Researcher: The target is an acyltransferase from Bacteroidota, possibly one domain of it: MKKLIYLFFKSVGWEIIFPHEIPEKSVICFAPHTSNCDFVIGKLFSWSVGMQFSFLVKKSWFVFPLGYFFKAVGGIPIDRSKSNATVEQMIAEFEKHDRFHLVIAPEGTRSYVPAWKKGFYYIASGANVPIELAFIDYKKKQIGIGKLLYPSGNFSSDFSEIQQFYQNISPRYPEKYNPTIF

The starting design is a 73-residue minibinder: DKIEEKEEKKMIKEMQAAMKQFLKLLKKLKKVLKKAKKNGSKGKKKIKKLLKEAIRIFIKLFLFNFDFWAFAL

Modelled complex:
Amino acid sequence: MKKLIYLFFKSVGWEIIFPHEIPEKSVICFAPHTSNCDFVIGKLFSWSVGMQFSFLVKKSWFVFPLGYFFKAVGGIPIDRSKSNATVEQMIAEFEKHDRFHLVIAPEGTRSYVPAWKKGFYYIASGANVPIELAFIDYKKKQIGIGKLLYPSGNFSSDFSEIQQFYQNISPRYPEKYNPTIF
Amino acid sequence: DKIEEKEEKKMIKEMQAAMKQFLKLLKKLKKVLKKAKKNGSKGKKKIKKLLKEAIRIFIKLFLFNFDFWAFAL
């Protein structure tokens, strides 16, 4: 399956960017997120490189039979009303696993936002894991992870570095993305 | 907020229905695969049709509702 998905990407002219070894634990920051296709392409990428990633799902969606579907594809139920408890819950979740990759789209939506949500950064800091900067560039036809960043404790410096990385990424709908993230 | 919550409940019901249909297709596919061991190439066309339908619903489950079920922080 891994080889077949890789060959599929090549057959449609897409390049997989995966520059070095996979850390055992990470927060995967995914941006820009402007299209429904982003999740499908990202999931195919994860399978092509042998990654199993987890992602956050609103607890209200864990009803029969949807709960089994979301758990099967890596969904973790989260109660939106307790957002600060959610960061601590996810830090603790990292401790439960030898291998754990948590995907977060910090924009929170496929629409234009004035700034990113910051929880992914605080989860990575608190769990002492790197942030992998994942992207889909629809102009260059590239999907992958372009940079590994360890939170330095200097939020402004780290976020400036993240902003610079994403500045030149072409999402499917550029008008829906704000390149000023903070 | 009440409008957004009402739309979310509607989307959950639509996703539930889609998932129930997907599970029914998987059950059908399981039965057809068992019969295909007896029938040879005749079963291959039915298997292909059922797989195509199941993949279509699966993609709909991922694509249609991302903003409604995904949570970011």

Where do they meet?

Modeller: The binder's first helix lies along the target's W61, P65 and L66, and its second against the target's F39, V40 and F69. The binder's tail then follows the target's strand from F55 to K58 and ends near its G119 and I123. All structures and binding effects here are inferred by computation, not observed.

Researcher: What does Q16W/N65H do to the starting design?

Modeller: Q16, in the binder's first helix, rests against the target's V63, P65 and L66 and hydrogen-bonds to its F64 backbone. N65, in the tail, has no steady partner. Predicted affinity is far lower, and the binder cannot be placed reliably. Tryptophan may be too bulky to replace that hydrogen bond, but either substitution could be responsible.

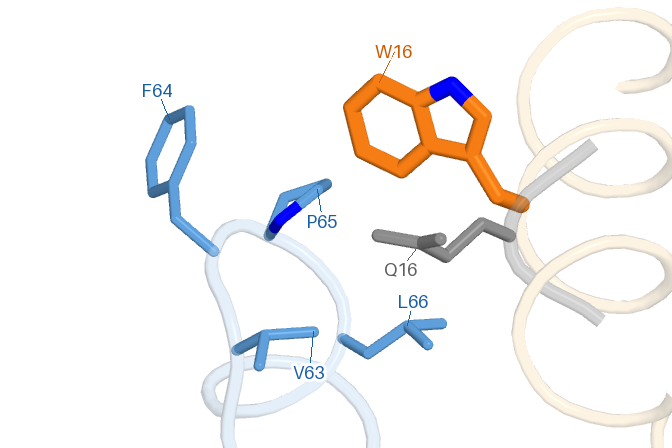
Q16W beside the target's V63, F64, P65 and L66, with the old side chain gray, the new one orange and target residues blue. Only one of the repeated predictions is pictured each time, with dashes for its possible hydrogen bonds; some don't hold up in repeat predictions, and the text doesn't count them.

Researcher: And F62Y/D67L?

Modeller: F62, in the second helix, contacts the target's F39, F69 and V73, while the tail's D67 forms a salt bridge with the target's R110. Predicted affinity is about the same, so the start remains the running best. The pose shifts: Y62 hydrogen-bonds to the target's K43 and keeps V73, while L67 only grazes R110. The new bond may offset the lost bridge.

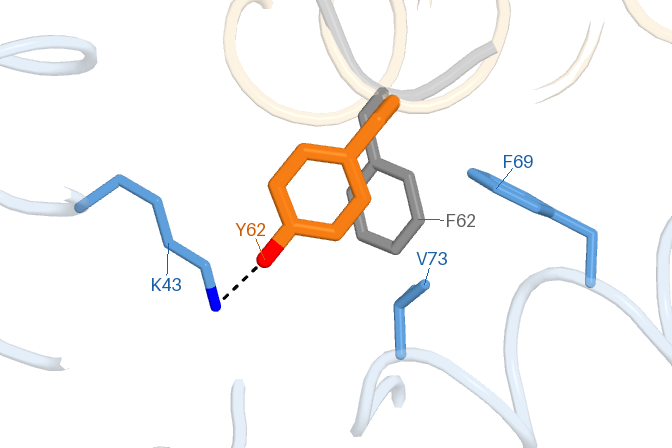
F62Y near the target's K43, F69 and V73, with the old binder laid onto the new pose.

Researcher: How about M19P/D67E/F71Y?

Modeller: M19, in the first helix, covers the target's P65, L66 and F69, and D67 pairs with its R110. The tail's F71 bonds backbone to backbone with the target's L56 and contacts K58, I78 and R80. This candidate underperforms badly in silico, with no dependable placement. Proline disrupts helices, making M19P a plausible but unisolated cause.

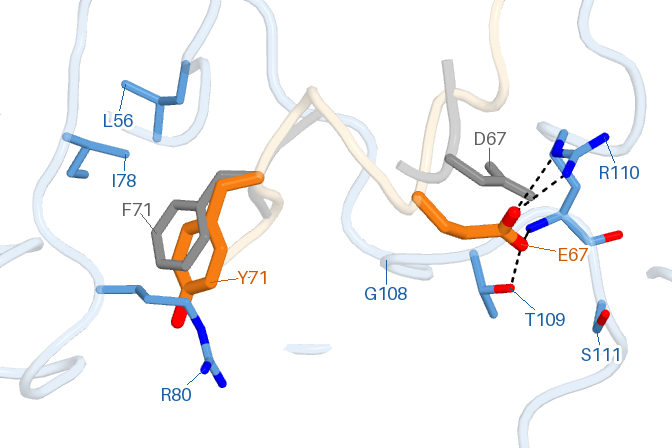
F71Y and D67E with the target's L56, I78, R80 and R110.

Researcher: What about F66L/W69Y in the tail?

Modeller: F66 touches the target's H33 and F39. W69 sits among its F39, F55, V57, W61 and F70, with a backbone bond to K58. The modelled interface holds roughly level, and neither substitution is kept. L66 retains only F39, and Y69 loses F39 and F55 but keeps the rest. Smaller side chains that stay largely hydrophobic seem adequate here.

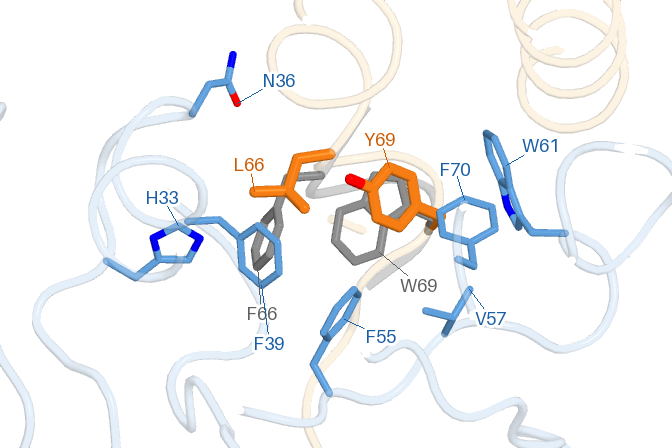
W69Y and F66L among the target's H33, F39, F55, V57, W61 and F70.

Researcher: And L63M/A72N?

Modeller: L63, in the second helix, meets the target's N36, C37 and V40, with a backbone hydrogen bond to N36. The tail's A72 just brushes the target's A105, G108 and K117. Predicted affinity is higher, making this the running best. M63 preserves leucine's contacts, and N72 hydrogen-bonds to the target's G108 backbone. An amide suits an exposed backbone and may explain the gain, though the two substitutions are not separated.

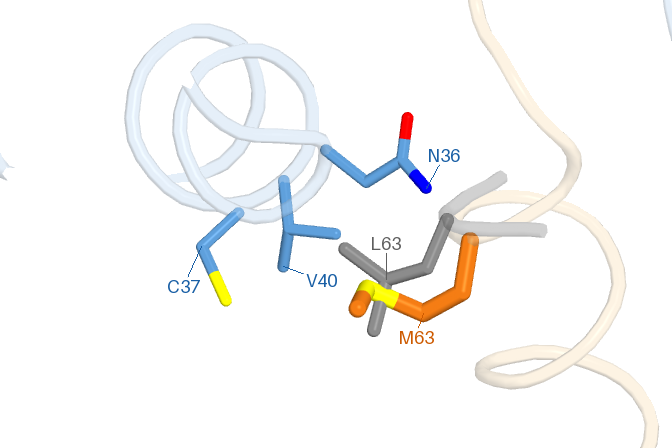
L63M beside the target's N36, C37 and V40.

Researcher: On that background, what does K20R/L61N/F66E do?

Modeller: The binder's K20, in the first helix, touches the target's P65, and its L61, in the second, touches F69. F66 now contacts the target's H33, A105 and R110, with a backbone bond to N36. The modelled interface deteriorates. E66 gains a hydrogen bond to H33 and a salt bridge with R110, but R20 hardly reaches P65 and N61 has no steady partner. Lost hydrophobic cover may outweigh the polar gains.

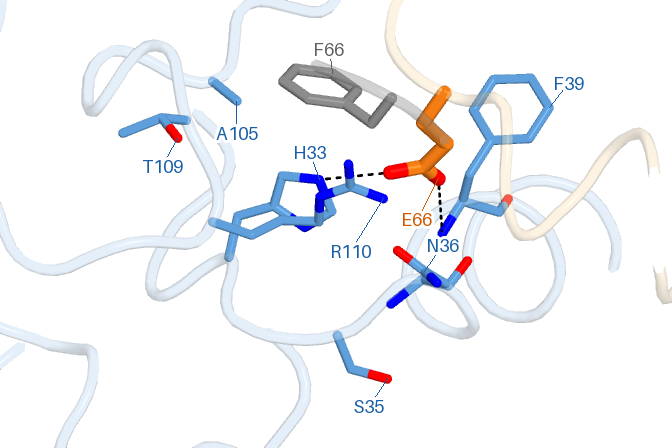
F66E with the target's H33, N36, F39 and R110.

Researcher: How does E8F/F66S fare?

Modeller: E8, in the first helix, hydrogen-bonds to the target's S60 and W61 and forms a salt bridge with R80. F66 lies by the target's H33, A105 and R110. Predicted affinity is far lower, and the binding arrangement is uncertain. Phenylalanine cannot make glutamate's polar bonds, which may matter, although the serine could contribute.

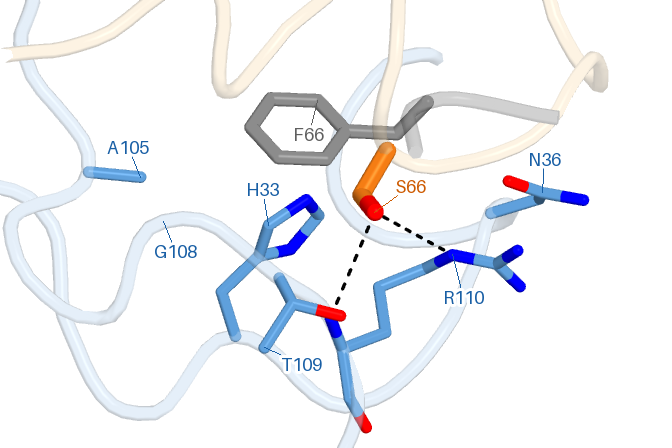
F66S near the target's H33, N36, A105 and R110.

Researcher: And L23E alone?

Modeller: L23, in the first helix, leans on the target's P65. The candidate underperforms in silico. E23 finds no steady contact, and the binder's F66 loses its backbone bond to the target's N36. A charged side chain is probably a poor partner for proline's nonpolar ring.

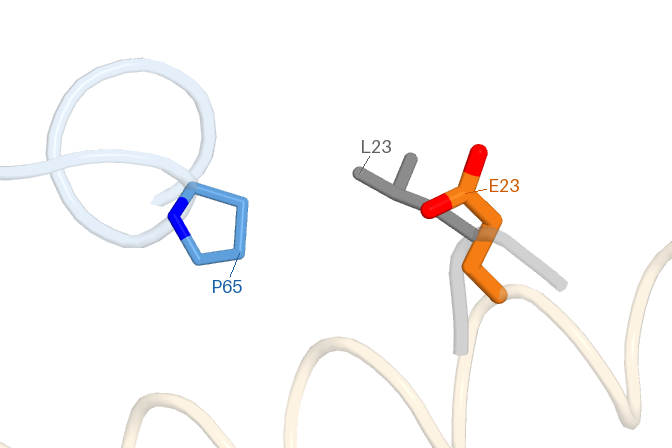
L23E beside the target's P65.

Researcher: What happens with Q16F/F62Y/F66L?

Modeller: Q16 bonds to the target's F64 backbone, F62 now spans its F39, V40, K43, W47, F69 and V73, and F66 sits by its H33 and R110. The modelled interface deteriorates sharply, leaving no trustworthy placement. F62Y and F66L each appeared in neutral candidates on the starting background, so suspicion falls on Q16F. Both aromatics at 16 accompany large losses, though neither comes alone.

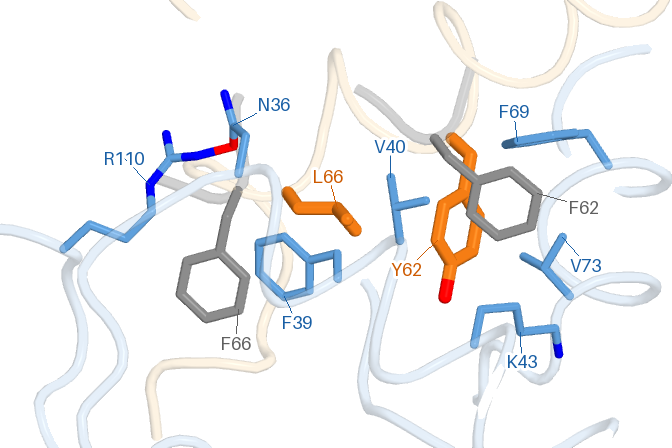
F62Y and F66L with the target's N36, F39, K43, F69 and R110.

Researcher: What about L23F?

Modeller: It replaces the same leucine against the target's P65. Predicted affinity is lower. F23 makes only glancing contact with that proline. Since glutamate also loses ground, leucine's shape seems to matter as well as its hydrophobicity.

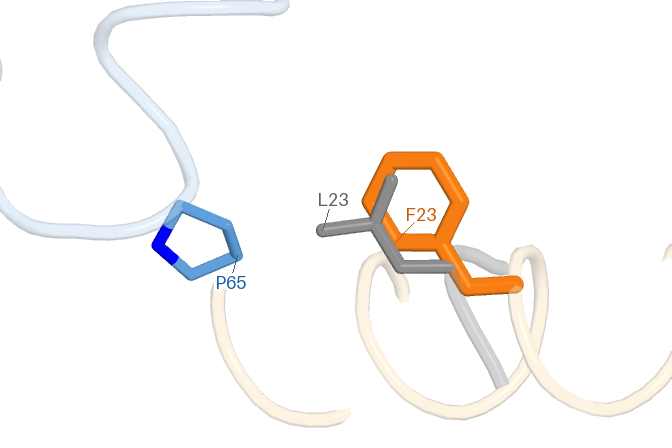
L23F beside the target's P65.

Researcher: And A70D?

Modeller: A70, in the tail, lightly touches the target's L56 and K58. This underperforms the running best in silico. D70 only skims the target's K58 and G108, and its neighbours rearrange: the binder's D67 gains a salt bridge with K58, while F66 loses H33, A105 and its bond to N36. The added charge may unsettle the tail without finding a good partner.

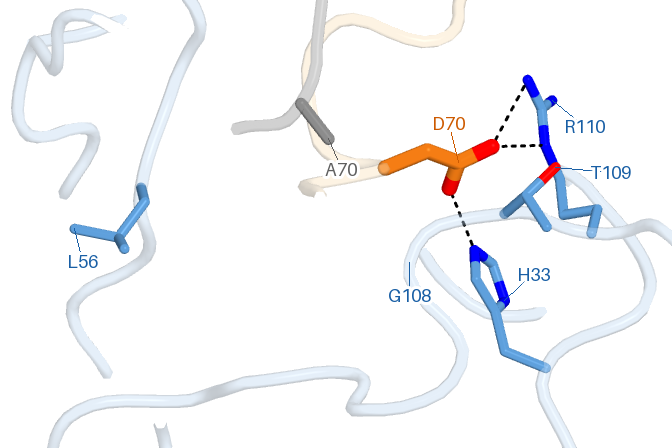
A70D near the target's H33, L56, G108 and R110.

Researcher: How about M19W/N65L/F71I?

Modeller: M19 contacts the target's P65, L66, Y68 and F69, and N65 now hydrogen-bonds to its R110. F71 lies along the target's L56 to K58, reaching I78, R80, S83 and T86. Predicted affinity is far lower, and no reliable complex emerges. Leucine cannot make asparagine's side-chain hydrogen bonds, and isoleucine may not fill the ring's space, but this candidate cannot apportion blame.

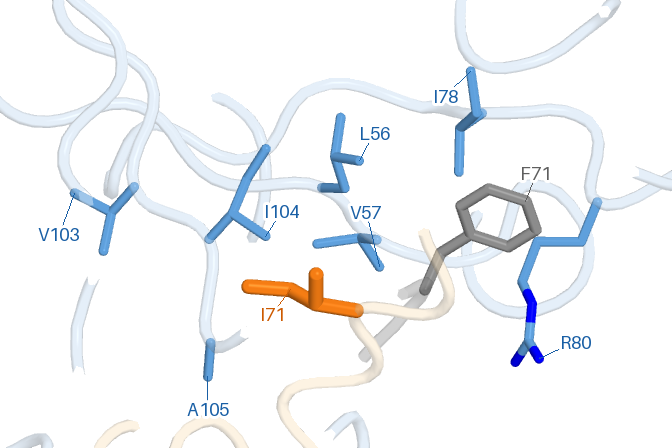
F71I among the target's L56, V57, I78, R80 and I104.

Researcher: And M19W by itself?

Modeller: Again the methionine starts against the target's P65, L66, Y68 and F69. The candidate performs about equally in silico and is not kept. W19 retains those partners and adds a hydrogen bond to the P65 backbone. There appears to be room for bulk, so the preceding loss more likely involves N65L, F71I or the combination.

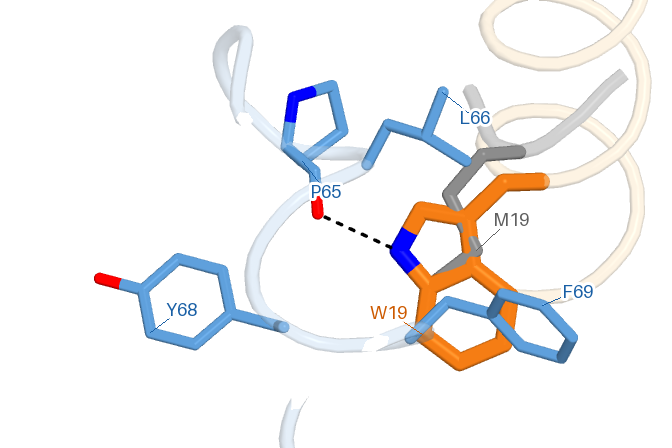
M19W against the target's P65, L66, Y68 and F69.

Researcher: What does W69I do?

Modeller: W69 nestles among the target's F39, F55, V57, W61 and F70. Predicted affinity is essentially unchanged, so tryptophan stays. Like tyrosine, I69 keeps V57, W61, F70 and the backbone bond to K58, while the binder's F66 picks up F39 and F55. Those retained contacts may matter more than an aromatic ring.

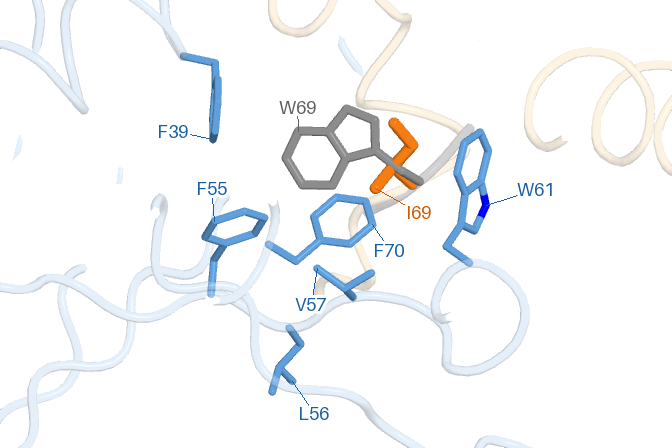
W69I among the target's F39, F55, V57, W61 and F70.

Researcher: And F66Q?

Modeller: F66 contacts the target's H33, A105 and R110 and bonds through its backbone to N36. The modelled interface is comparable, and the running best stands. Q66 merely brushes N36 and R110, suggesting that the ring contributes little overall.

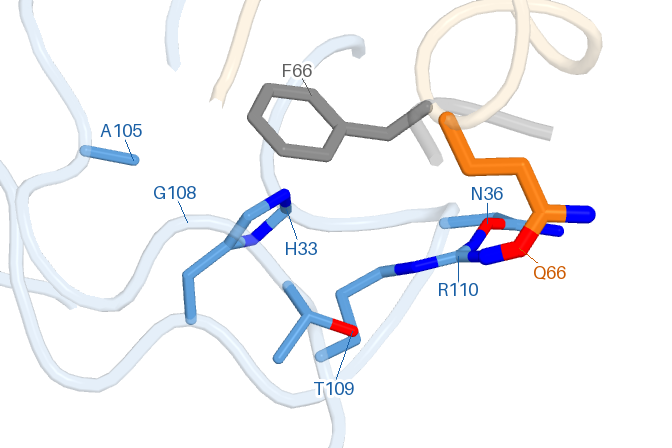
F66Q near the target's H33, N36, A105 and R110.

Researcher: What about K2P/I12M/F66P?

Modeller: In the first helix, K2 has no steady target contact and I12 touches the target's W61. F66 has the partners just described. The modelled interface improves, and all three carry forward. M12 reaches the target's V63 as well as W61, P2 stays clear, and P66 only grazes H33 and N36. Methionine's reach or proline's stiffening of the tail could help, but neither is isolated.

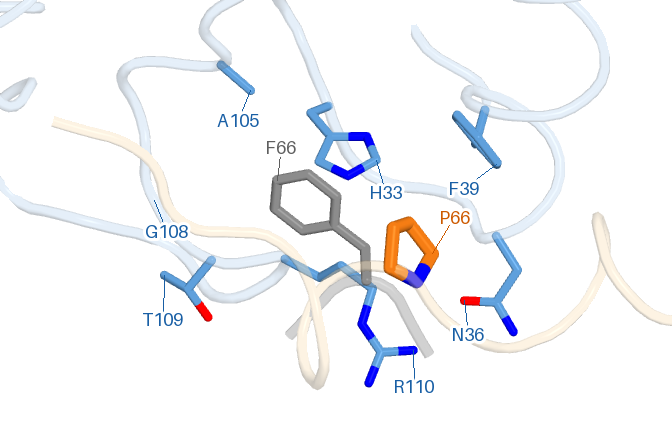
F66P near the target's H33, N36, F39 and R110.

Researcher: And F62L on that design?

Modeller: F62 touches the target's F39, V40, K43, W47, F69 and V73. The candidate outperforms the running best in silico and replaces it. L62 keeps only F39, V40 and F69, but the binder's F58 gains the target's W47, and its F71 gains V57 and K58. The binder's N72 loses bonds to A105 and K117. A smaller hydrophobe may let neighbours settle, though the contacts alone do not explain the gain.

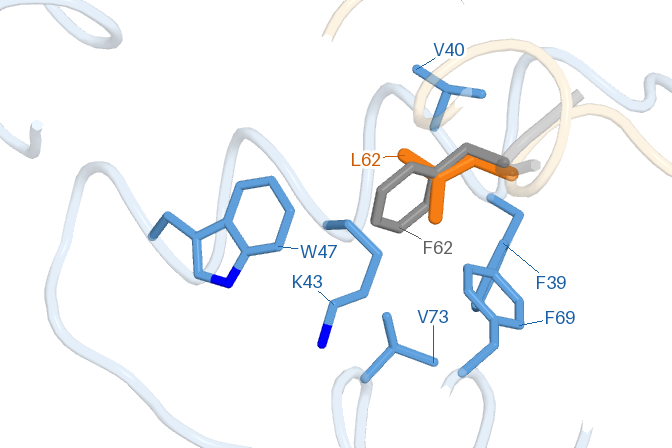
F62L among the target's F39, V40, K43, W47, F69 and V73.

Researcher: Which design comes out best overall?

Modeller: The one carrying K2P/I12M/F62L/L63M/F66P/A72N. Its predicted affinity is far higher than the start's, and its interface is confidently modelled.

Its sequence is: DPIEEKEEKKMMKEMQAAMKQFLKLLKKLKKVLKKAKKNGSKGKKKIKKLLKEAIRIFIKLLMFNPDFWAFNL

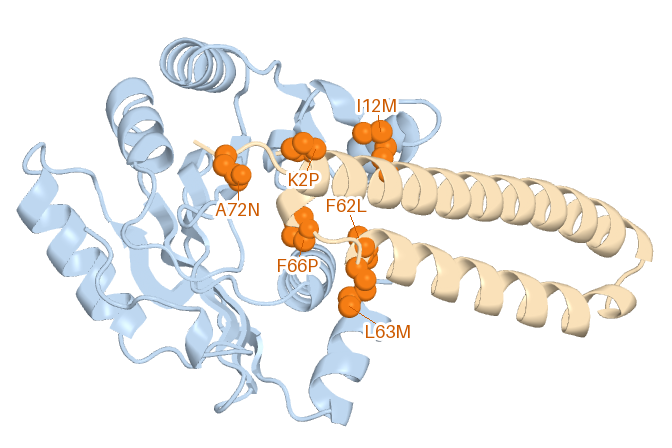
The final complex, with the target pale blue, the binder pale orange and side chains that differ from the start as orange spheres.

Researcher: So what does this target want from a binder?

Modeller: The predictions favor hydrophobic cover from the target's W61 to F70, supplied by the binder's M12, M15, M19 and L23, with E8 and Q16 adding hydrogen bonds. At the target's F39, V40 and F69, they favor leucine over phenylalanine at binder position 62, alongside F58, L61 and M63.

In the binder's tail, the favored design bonds the backbones of W69, F71 and L73 to the target's K58, L56 and G119. It also offers N65 and D67 to the target's R110, and N72 to its G108 backbone. Position 69 accepts smaller, largely hydrophobic residues, 66 needs no ring, and 19 tolerates tryptophan.

The predictions argue against glutamate or phenylalanine at 23 and aspartate at 70. Aromatics at 8 or 16, proline at 19, asparagine at 61 and replacements of N65 or F71 also warrant caution, though that evidence comes only from combined substitutions.